The target was ribosomal RNA small subunit methyltransferase G from Eubacteriales.

Target sequence: MKDVIISELKQKYGEEMTAKMFAYMGKILAANEHINLTAVREEDEFLEKHILDSLTCNDCDEFKAAEVVVDMGTGGGFPGIPLAITNPDKKFVLADSLNKRLKIIEQFAAELCIDNIELLHIRAEDMGQNPAYREKADICVSRAVASLDVLSELCLPLVRKGGYFISYKGDGAEDEFDVAKRAISILGGKLDRIEKPSLKNAYISGHCLLLVKKVAHTPKRFPRKAGAAKKSPIR

Starting nanobody, numbered sequentially along the chain: QLQLVESGGGLVQAGGSMRLSCAASRNIYGVTMGWHRQAPGKQRELVAKIKNGKTDYADSVKGRFTISRDNTKNTVYLQMNSLKVEDTAVYYCAAEYGLRGDLYWGQGTQVTVSS

This is the structural model for those sequences.
């Protein structure tokens, strides 16, 4: 299983990028013994749930065309770090509310010479009201754990008109969209499609990408103050 | 908001050395940081910039000035050696910040080189 994944990654991305992703995995797994960066403790599971899943965005034409990407709620650097390694000509801003996570990512990025990232310790609500970031991203990606209506309020304000919010989701993405449809519309978005990546590995077969096109500006009142989206989601 | 606070300026004799510091209020990994200066009656000019270890210097300071950073302190330094009277200026810390790389400036610190 691991050897097949390594071979496929080398074929698609070459040895250097594959080696960087594996080195990053090793650093995260070692650090995870002392700090809870991920519940995933095994290399094979880590490759599939974090590395391969993160990379599924690379097959989207909308993402291929993007120059400036925000990873909202990056956590241990996913999907942001694998995407940054495989797209050296794109700029990534990896945002998280926990500075301790970002300090670890910084250390590992510096050691691995991943230099097309910016690390931002900020709440999503504050980022979305900051003129340096509001409606400036070609794409916002997020693998954060929250309902789609909440994620849409946090992420759509960052996306320029004509750009995309791409949400990494599992089974039930259609039902989540149905619940979030009104919120997405109010926030200036419209569902473009649900992309189910075709991977040879069964471990991520239930995962998908939910692509929301930014068709209008987000009203200035959104995102609301910290905590409001989670406490009282739009619809 | 990004805040930049310069320190370390003052009066120094020609041929002397001085180190300027710029503390950023946020993480500066991947952010292009730099020093600019403005002498009386002149336009502000780039002195040095740094991004992830890659440095660039104005010709007038090359070999005399060194820019460096300490990411654990979110701080950028300008080590100025072999100072000349013409280095007298207000020195400003700058950052290319945000998704589109707009320039943000500190308040500046005066460096005066006396003969």
């Amino acid at each position: 299983m691991k050897d097949v994944i390594i071979s496929e990654l080398k074929q698609k991305y070459g040895e250097e990028m594959t080696a960087k992703m594996f080195a990053y995995m090793g650093k995260i797994l070692a650090a995870n013994e002392h700090i809870n960066l991920t519940a995933v403790r095994e290399e094979d599971e880590f490759l599939e749930k974090h590395i391969l899943d993160s990379l599924t965005c690379n097959d989207c034409d909308e993402f291929k065309a993007a120059e400036v990407v925000v990873d909202m709620g990056t956590g241990g650097g996913f999907p942001g770090i694998p995407l940054a390694i495989t797209n050296p000509d794109k700029k990534f801003v990896l945002a998280d509310s926990l500075n301790k996570r970002l300090k670890i990512i910084e250390q590992f990025a510096a050691e691995l010479c991943i230099d097309n990232i910016e690390l931002l310790h900020i709440r999503a609500e504050d980022m979305g009201q900051n003129p340096a970031y509001r409606e400036k991203a070609d794409i916002c990606v997020s693998r954060a754990v929250a309902s789609l209506d909440v994620l849409s309020e946090l992420c759509l304000p960052l996306v320029r008109k004509g750009g995309y919010f791409i949400s990494y989701k599992g089974d039930g993405a259609e039902d989540e969209f149905d619940v979030a449809k009104r919120a997405i519309s109010i926030l200036g978005g419209k569902l473009d499609r649900i992309e189910k990546p075709s991977l040879k590995n069964a471990y991520i077969s239930g995962h998908c990408l939910l692509l929301v096109k930014k068709v209008a500006h987000t009203p200035k009142r959104f995102p609301r103050k910290a905590g409001a989206a989670k406490k009282s989601p739009i619809r | 908001q990004l805040q930049l606070v310069e320190s370390g300026g003052g009066l120094v004799q020609a041929g002397g050395s001085m180190r300027l510091s710029c503390a950023a209020s946020r993480n500066i990994y991947g952010v292009t940081m730099g020093w600019h200066r403005q002498a009386p009656g002149k336009q502000r000019e780039l002195v040095a910039k740094i991004k992830n270890g890659k440095t660039d210097y104005a010709d007038s300071v090359k070999g005399r000035f060194t820019i460096s950073r300490d990411n654990t302190k979110n701080t950028v330094y300008l080590q100025m050696n072999s100072l000349k009277v013409e280095d007298t200026a207000v020195y400003y810390c700058a950052a290319e910040y945000g998704l589109r790389g707009d320039l943000y400036w500190g308040q500046g610190t005066q460096v005066t080189v006396s003969s």

Nothing was measured in a laboratory: all structures were predicted, and each effect was judged from the computed interface.

## Variant 1: G98E

The replacement G98E in CDR3 of the starting template greatly reduced predicted binding. The glycine backbone had formed a hydrogen bond with target K91, whereas the variant could not be placed reliably. Glutamate may have demanded space or a backbone shape unavailable here.

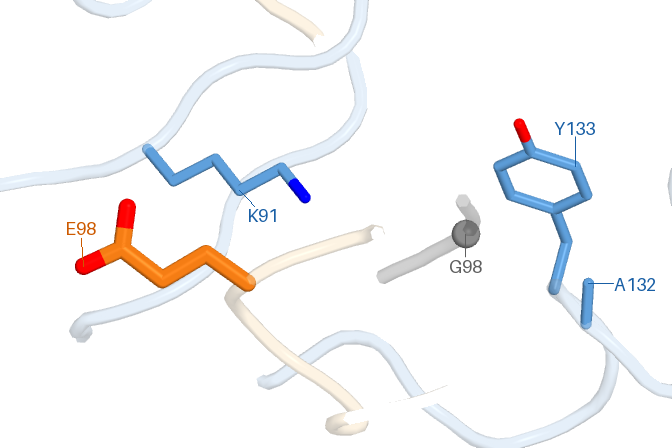
G98E overlaid on the template pose, with the old residue in gray, the new one in orange and target K91, A132 and Y133 in blue. These views use one predicted model apiece and draw its polar contacts as dashes; the description keeps to bonds found in a majority of the models.

## Variant 2: G98S

With G98S, the modelled interaction became much weaker. No dependable pose remained to preserve the bond to target K91. Since serine is small and neutral, the position probably depended on glycine's minimal size or backbone freedom.

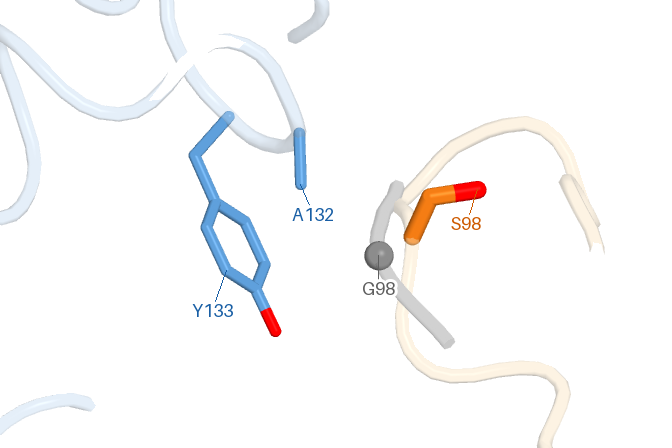
G98S beside target A132 and Y133.

## Variant 3: Y29K

Y29K in CDR1 was predicted to impair binding severely. Tyrosine had rested against target E106, A109, A110, I117 and L119 and hydrogen-bonded to the backbone of A109, A110 and I114. Lysine only grazed target K103, and the binder shifted, losing contacts at N27, V31 and N52. A flexible, charged chain apparently could not stand in for the ring between helix and strand.

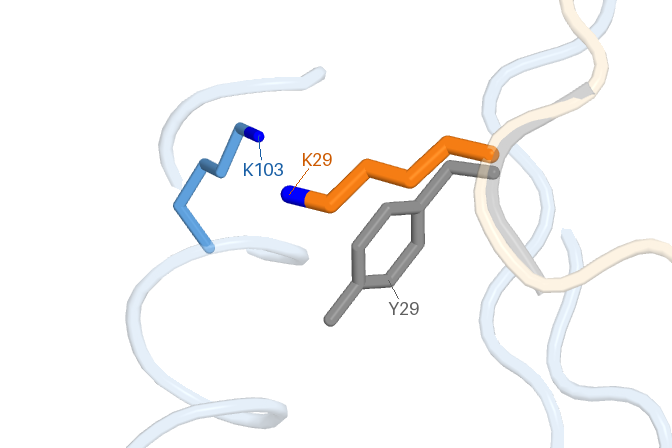
Y29K near target K103, with the template overlaid on the variant's pose.

## Variant 4: L99Y

The CDR3 variant L99Y was expected to be a much weaker binder. Leucine had nestled among target V68, V70, V93, Y133, K136 and A137. Tyrosine yielded no reliable pose, suggesting that this largely hydrophobic pocket could not accommodate an aromatic ring.

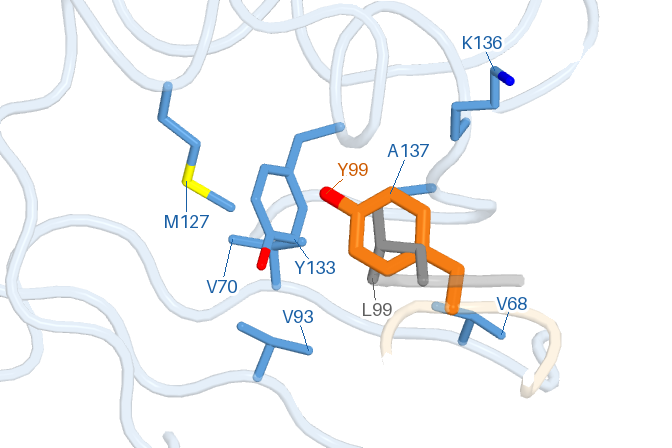
L99Y among target V68, V70, V93, M127, Y133, K136 and A137.

## Variant 5: K51N and R100D

Together, K51N in CDR2 and R100D in CDR3 reduced predicted binding. Binder position 51 made little contact with either residue in place. R100 had formed a salt bridge with target D138, whereas D100 paired with target K136. Binder R26 gained contacts, but G98 lost its bond to target K91, and L99 lost its packing against target V70 and V93. This loosening of CDR3 may explain the result, although neither replacement was tested alone.

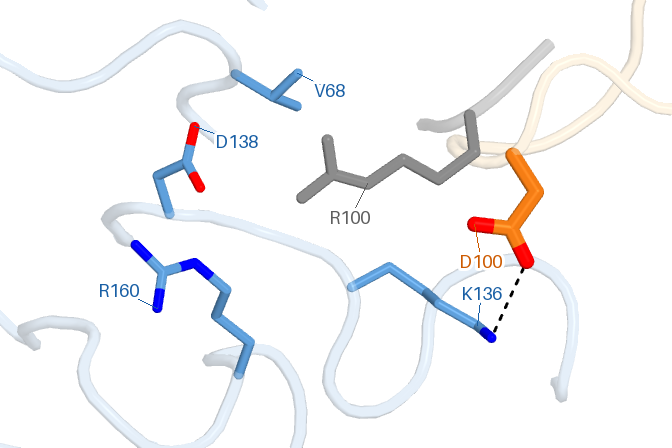
R100D with target V68, K136, D138 and R160.

## Variant 6: N27K and G101N

Combining N27K in CDR1 with G101N in CDR3 improved predicted binding, and this variant became the template. N27 had hydrogen-bonded to target E106. The longer, positive lysine formed a salt bridge with it, hydrogen-bonded to target N99 and lay against target L102 and L119. Binder N101 bonded to target K91, where glycine had made no lasting contact, and binder R26 engaged target L120 and H121. Either replacement, or both, could have supplied the gain.

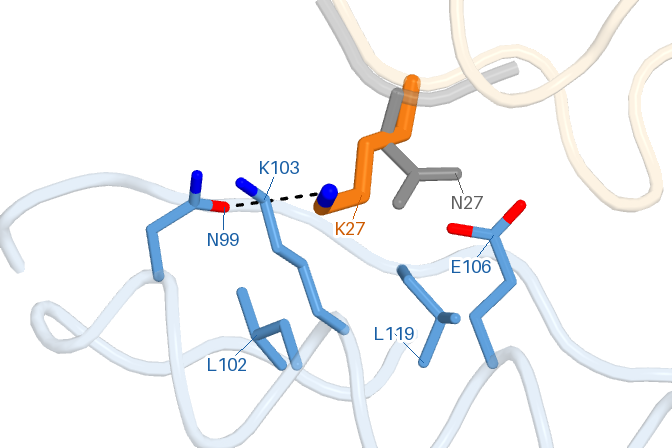
N27K with target N99, L102, K103, E106 and L119.

## Variant 7: R26F and G98V

Pairing R26F in CDR1 with G98V made the modelled interaction far weaker. In the template, R26 had contacted target L120 and H121, and G98 had bonded to target K91; the variant's placement was uncertain. The earlier glycine replacements made G98V a likely cause, but R26F may have contributed.

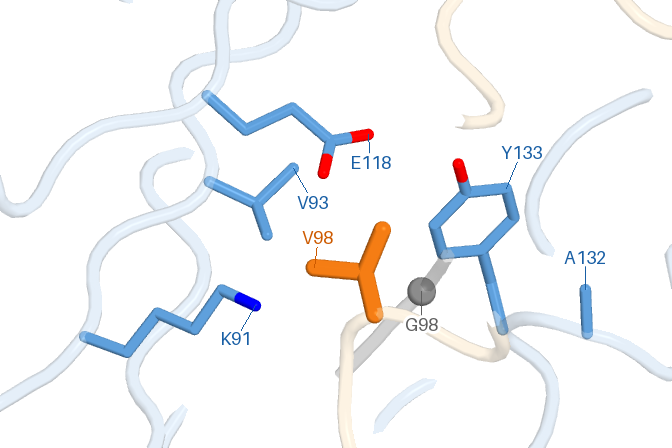
G98V with target K91, V93, E118, A132 and Y133.

## Variant 8: R26Y

Predicted binding was reduced by R26Y. Tyrosine kept the packing against target L120 but exchanged a hydrogen bond to the target H121 backbone for one to N130. Binder I28 and Y29 gained contacts, while K27 lost those with target N99, L102 and L119, suggesting an unfavorable rearrangement of CDR1.

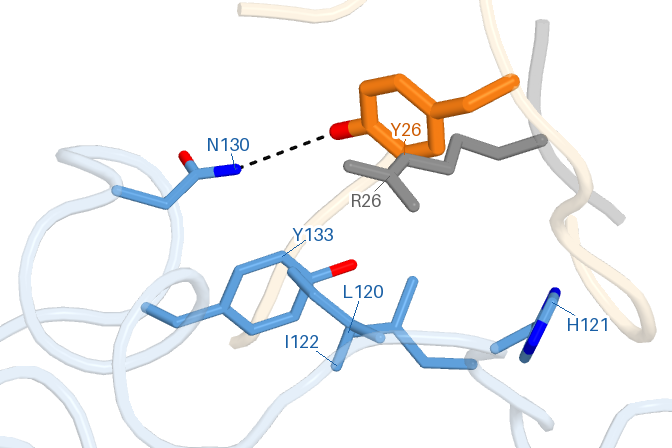
R26Y with target L120, H121, I122, N130 and Y133.

## Variant 9: L99W

L99W was predicted to impair binding greatly. Leucine's fit against target V68, V70 and V93 gave way to an uncertain pose. As with tyrosine, the side chain was probably too bulky for the pocket.

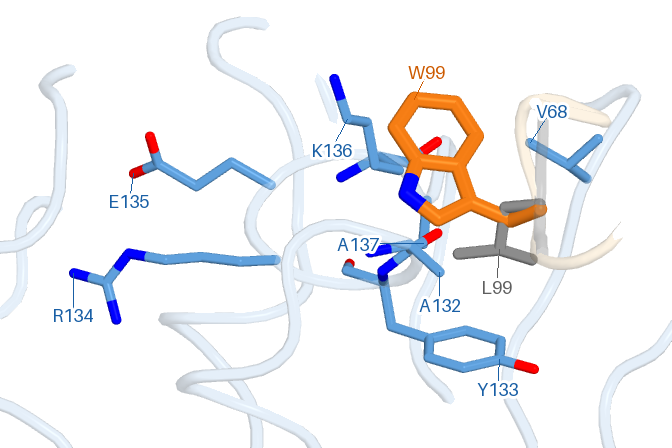
L99W overlaid on the template pose, near target V68, Y133, K136 and A137.

## Variant 10: G98Y

The G98Y variant was expected to be a far weaker binder. No convincing arrangement replaced the one in which glycine bonded to target K91, again suggesting little tolerance for a side chain here.

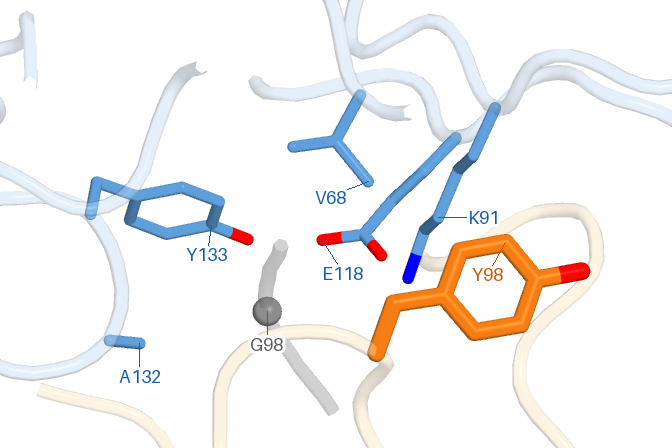
G98Y overlaid on the template pose, near target V68, K91, E118, A132 and Y133.

## Variant 11: G53R

The modelled interaction became stronger with G53R in CDR2, which was carried into the template. Glycine had made no persistent contact, whereas arginine lay against target C113 and formed a salt bridge with target D115. Its length and positive charge appeared well suited to this acidic spot on a target loop.

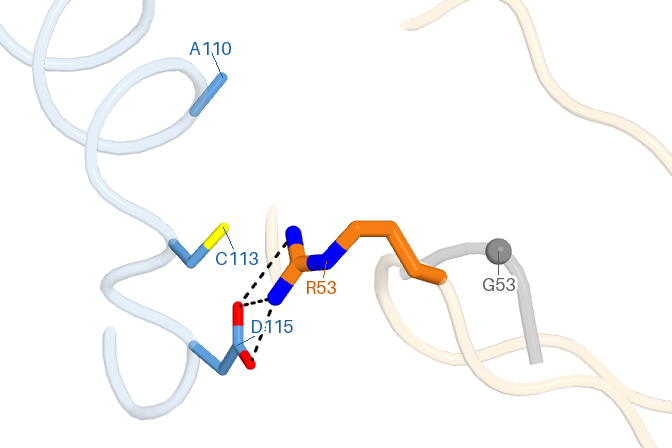
G53R with target A110, C113 and D115.

## Variant 12: Y97F

Y97F in CDR3 left predicted binding essentially unchanged and was not retained. The ring still rested against target Y133 but lost its hydrogen bond to that residue, while binder L99 gained contact with target V68. The hydroxyl therefore seemed dispensable.

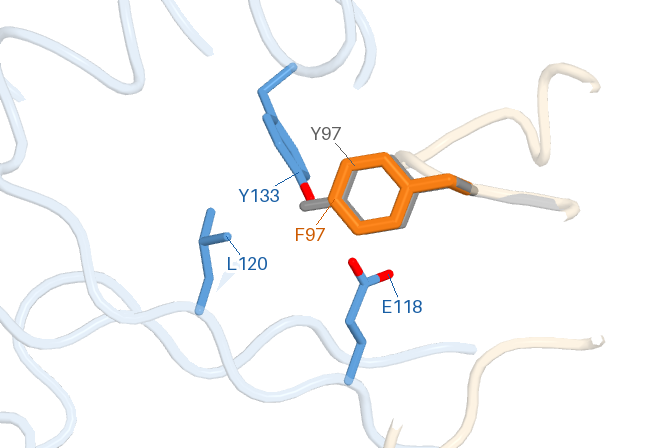
Y97F with target E118, L120 and Y133.

## Variant 13: Y29R

Y29R sharply reduced predicted binding. Tyrosine had packed and hydrogen-bonded around target A109 and A110, but the arginine variant had no reliable placement. Like lysine, arginine seemed a poor substitute for the ring and its hydroxyl, despite the nearby negative charge of target E106.

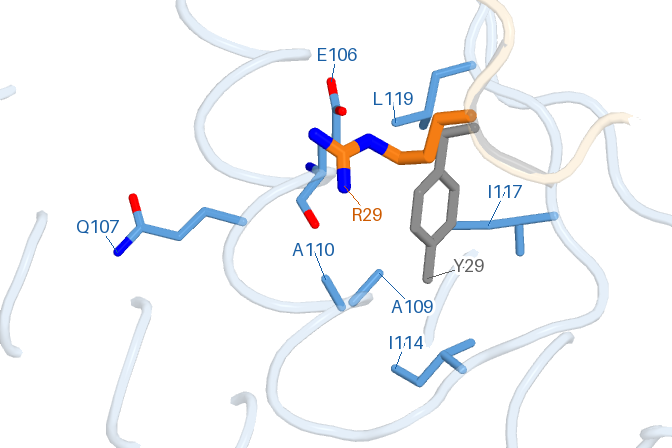
Y29R overlaid on the template pose, near target E106, A109, A110, I114, I117 and L119.

## Variant 14: N52K

With N52K in CDR2, the nanobody was expected to be a much weaker binder. Asparagine had sat against target D115 and hydrogen-bonded to its backbone. Lysine merely brushed target I114, D115 and I117, and binder K27 lost contacts with target N99, L102 and L119. A short polar group fitting the backbone apparently mattered more here than complementary charge.

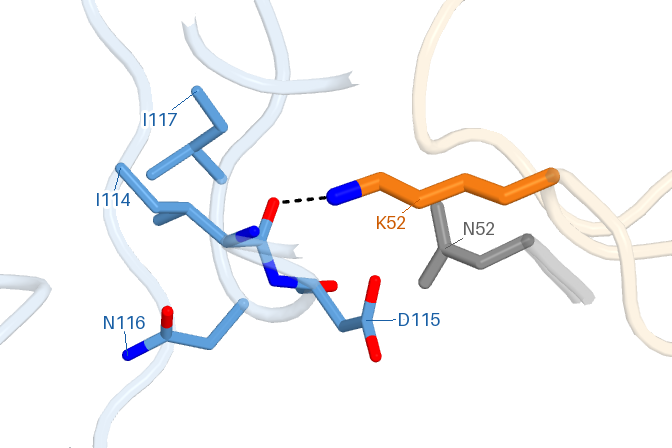
N52K with target I114, D115, N116 and I117.

## Variant 15: Y97A

Y97A was predicted to improve binding and joined the template. Alanine gave up the contacts with target Y133 and only skimmed target K91 and E118. However, binder R26 gained a salt bridge with target E118 and a hydrogen bond to target Y133, and the binder G98 backbone also bonded to E118. Removing the ring may have let these neighbors approach, outweighing a lost contact between binder Y29 and target L119.

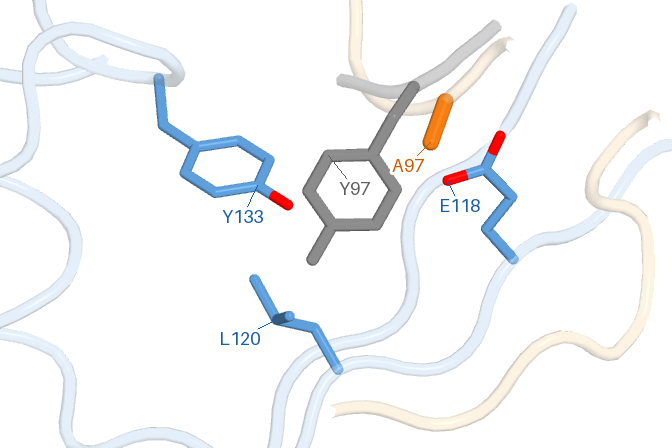
Y97A with target E118, L120 and Y133.

## Variant 16: R100Y

R100Y made the modelled interaction much weaker. Tyrosine preserved the packing and backbone hydrogen bond with target K136 and added contact with target V68, but the salt bridge to target D138 disappeared. That charge pair was probably valuable, even though it placed arginine near the like charge of target R160.

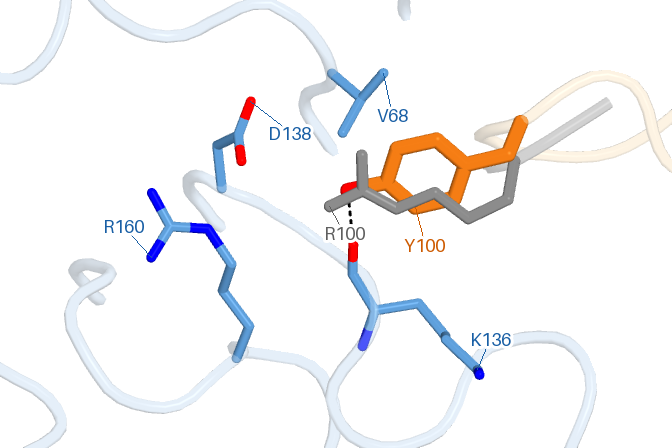
R100Y with target V68, K136, D138 and R160.

## Variant 17: G30A

Predicted binding was greatly reduced by G30A in CDR1. Glycine had only lightly touched target I117 and E118, yet the variant could not be positioned with confidence. The contacts did not explain so large an effect; the loop may have needed a conformation favored by glycine.

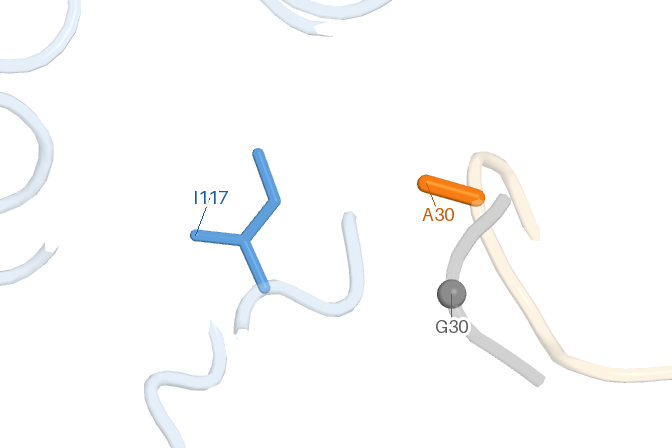
G30A beside target I117.

## Final design and target preferences

The best design was variant 15, which carried N27K, G53R, Y97A and G101N. Its interface was predicted with confidence, and it was expected to be a much stronger binder than the starting nanobody.

Final sequence: QLQLVESGGGLVQAGGSMRLSCAASRKIYGVTMGWHRQAPGKQRELVAKIKNRKTDYADSVKGRFTISRDNTKNTVYLQMNSLKVEDTAVYYCAAEAGLRNDLYWGQGTQVTVSS

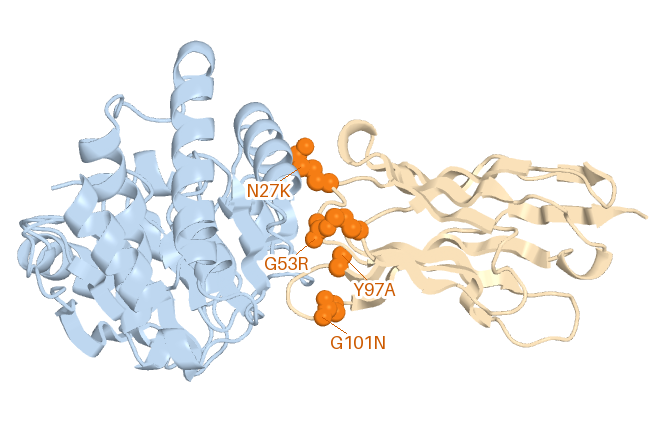
The final complex, with the target in pale blue, the binder in pale orange and side chains differing from the start as orange spheres.

The predictions favored two packing anchors on the binder: tyrosine at 29, against the target helix bearing A109 and A110, and leucine at 99, in the pocket lined by target V70, V93 and Y133. Around them, they favored arginines at 26, 53 and 100, paired with target E118, D115 and D138, respectively, and a short asparagine at 52 for the target D115 backbone. Lysine at 27 and asparagine at 101, reaching target N99 and K91, were supported only as a pair.

Elsewhere the predictions favored small binder residues: glycine at 30 and 98, and alanine over an aromatic ring at 97. They argued against adding side chains at those glycines, placing aromatics at 99, putting long positive residues at 29 or 52, and removing the positive charge at 100.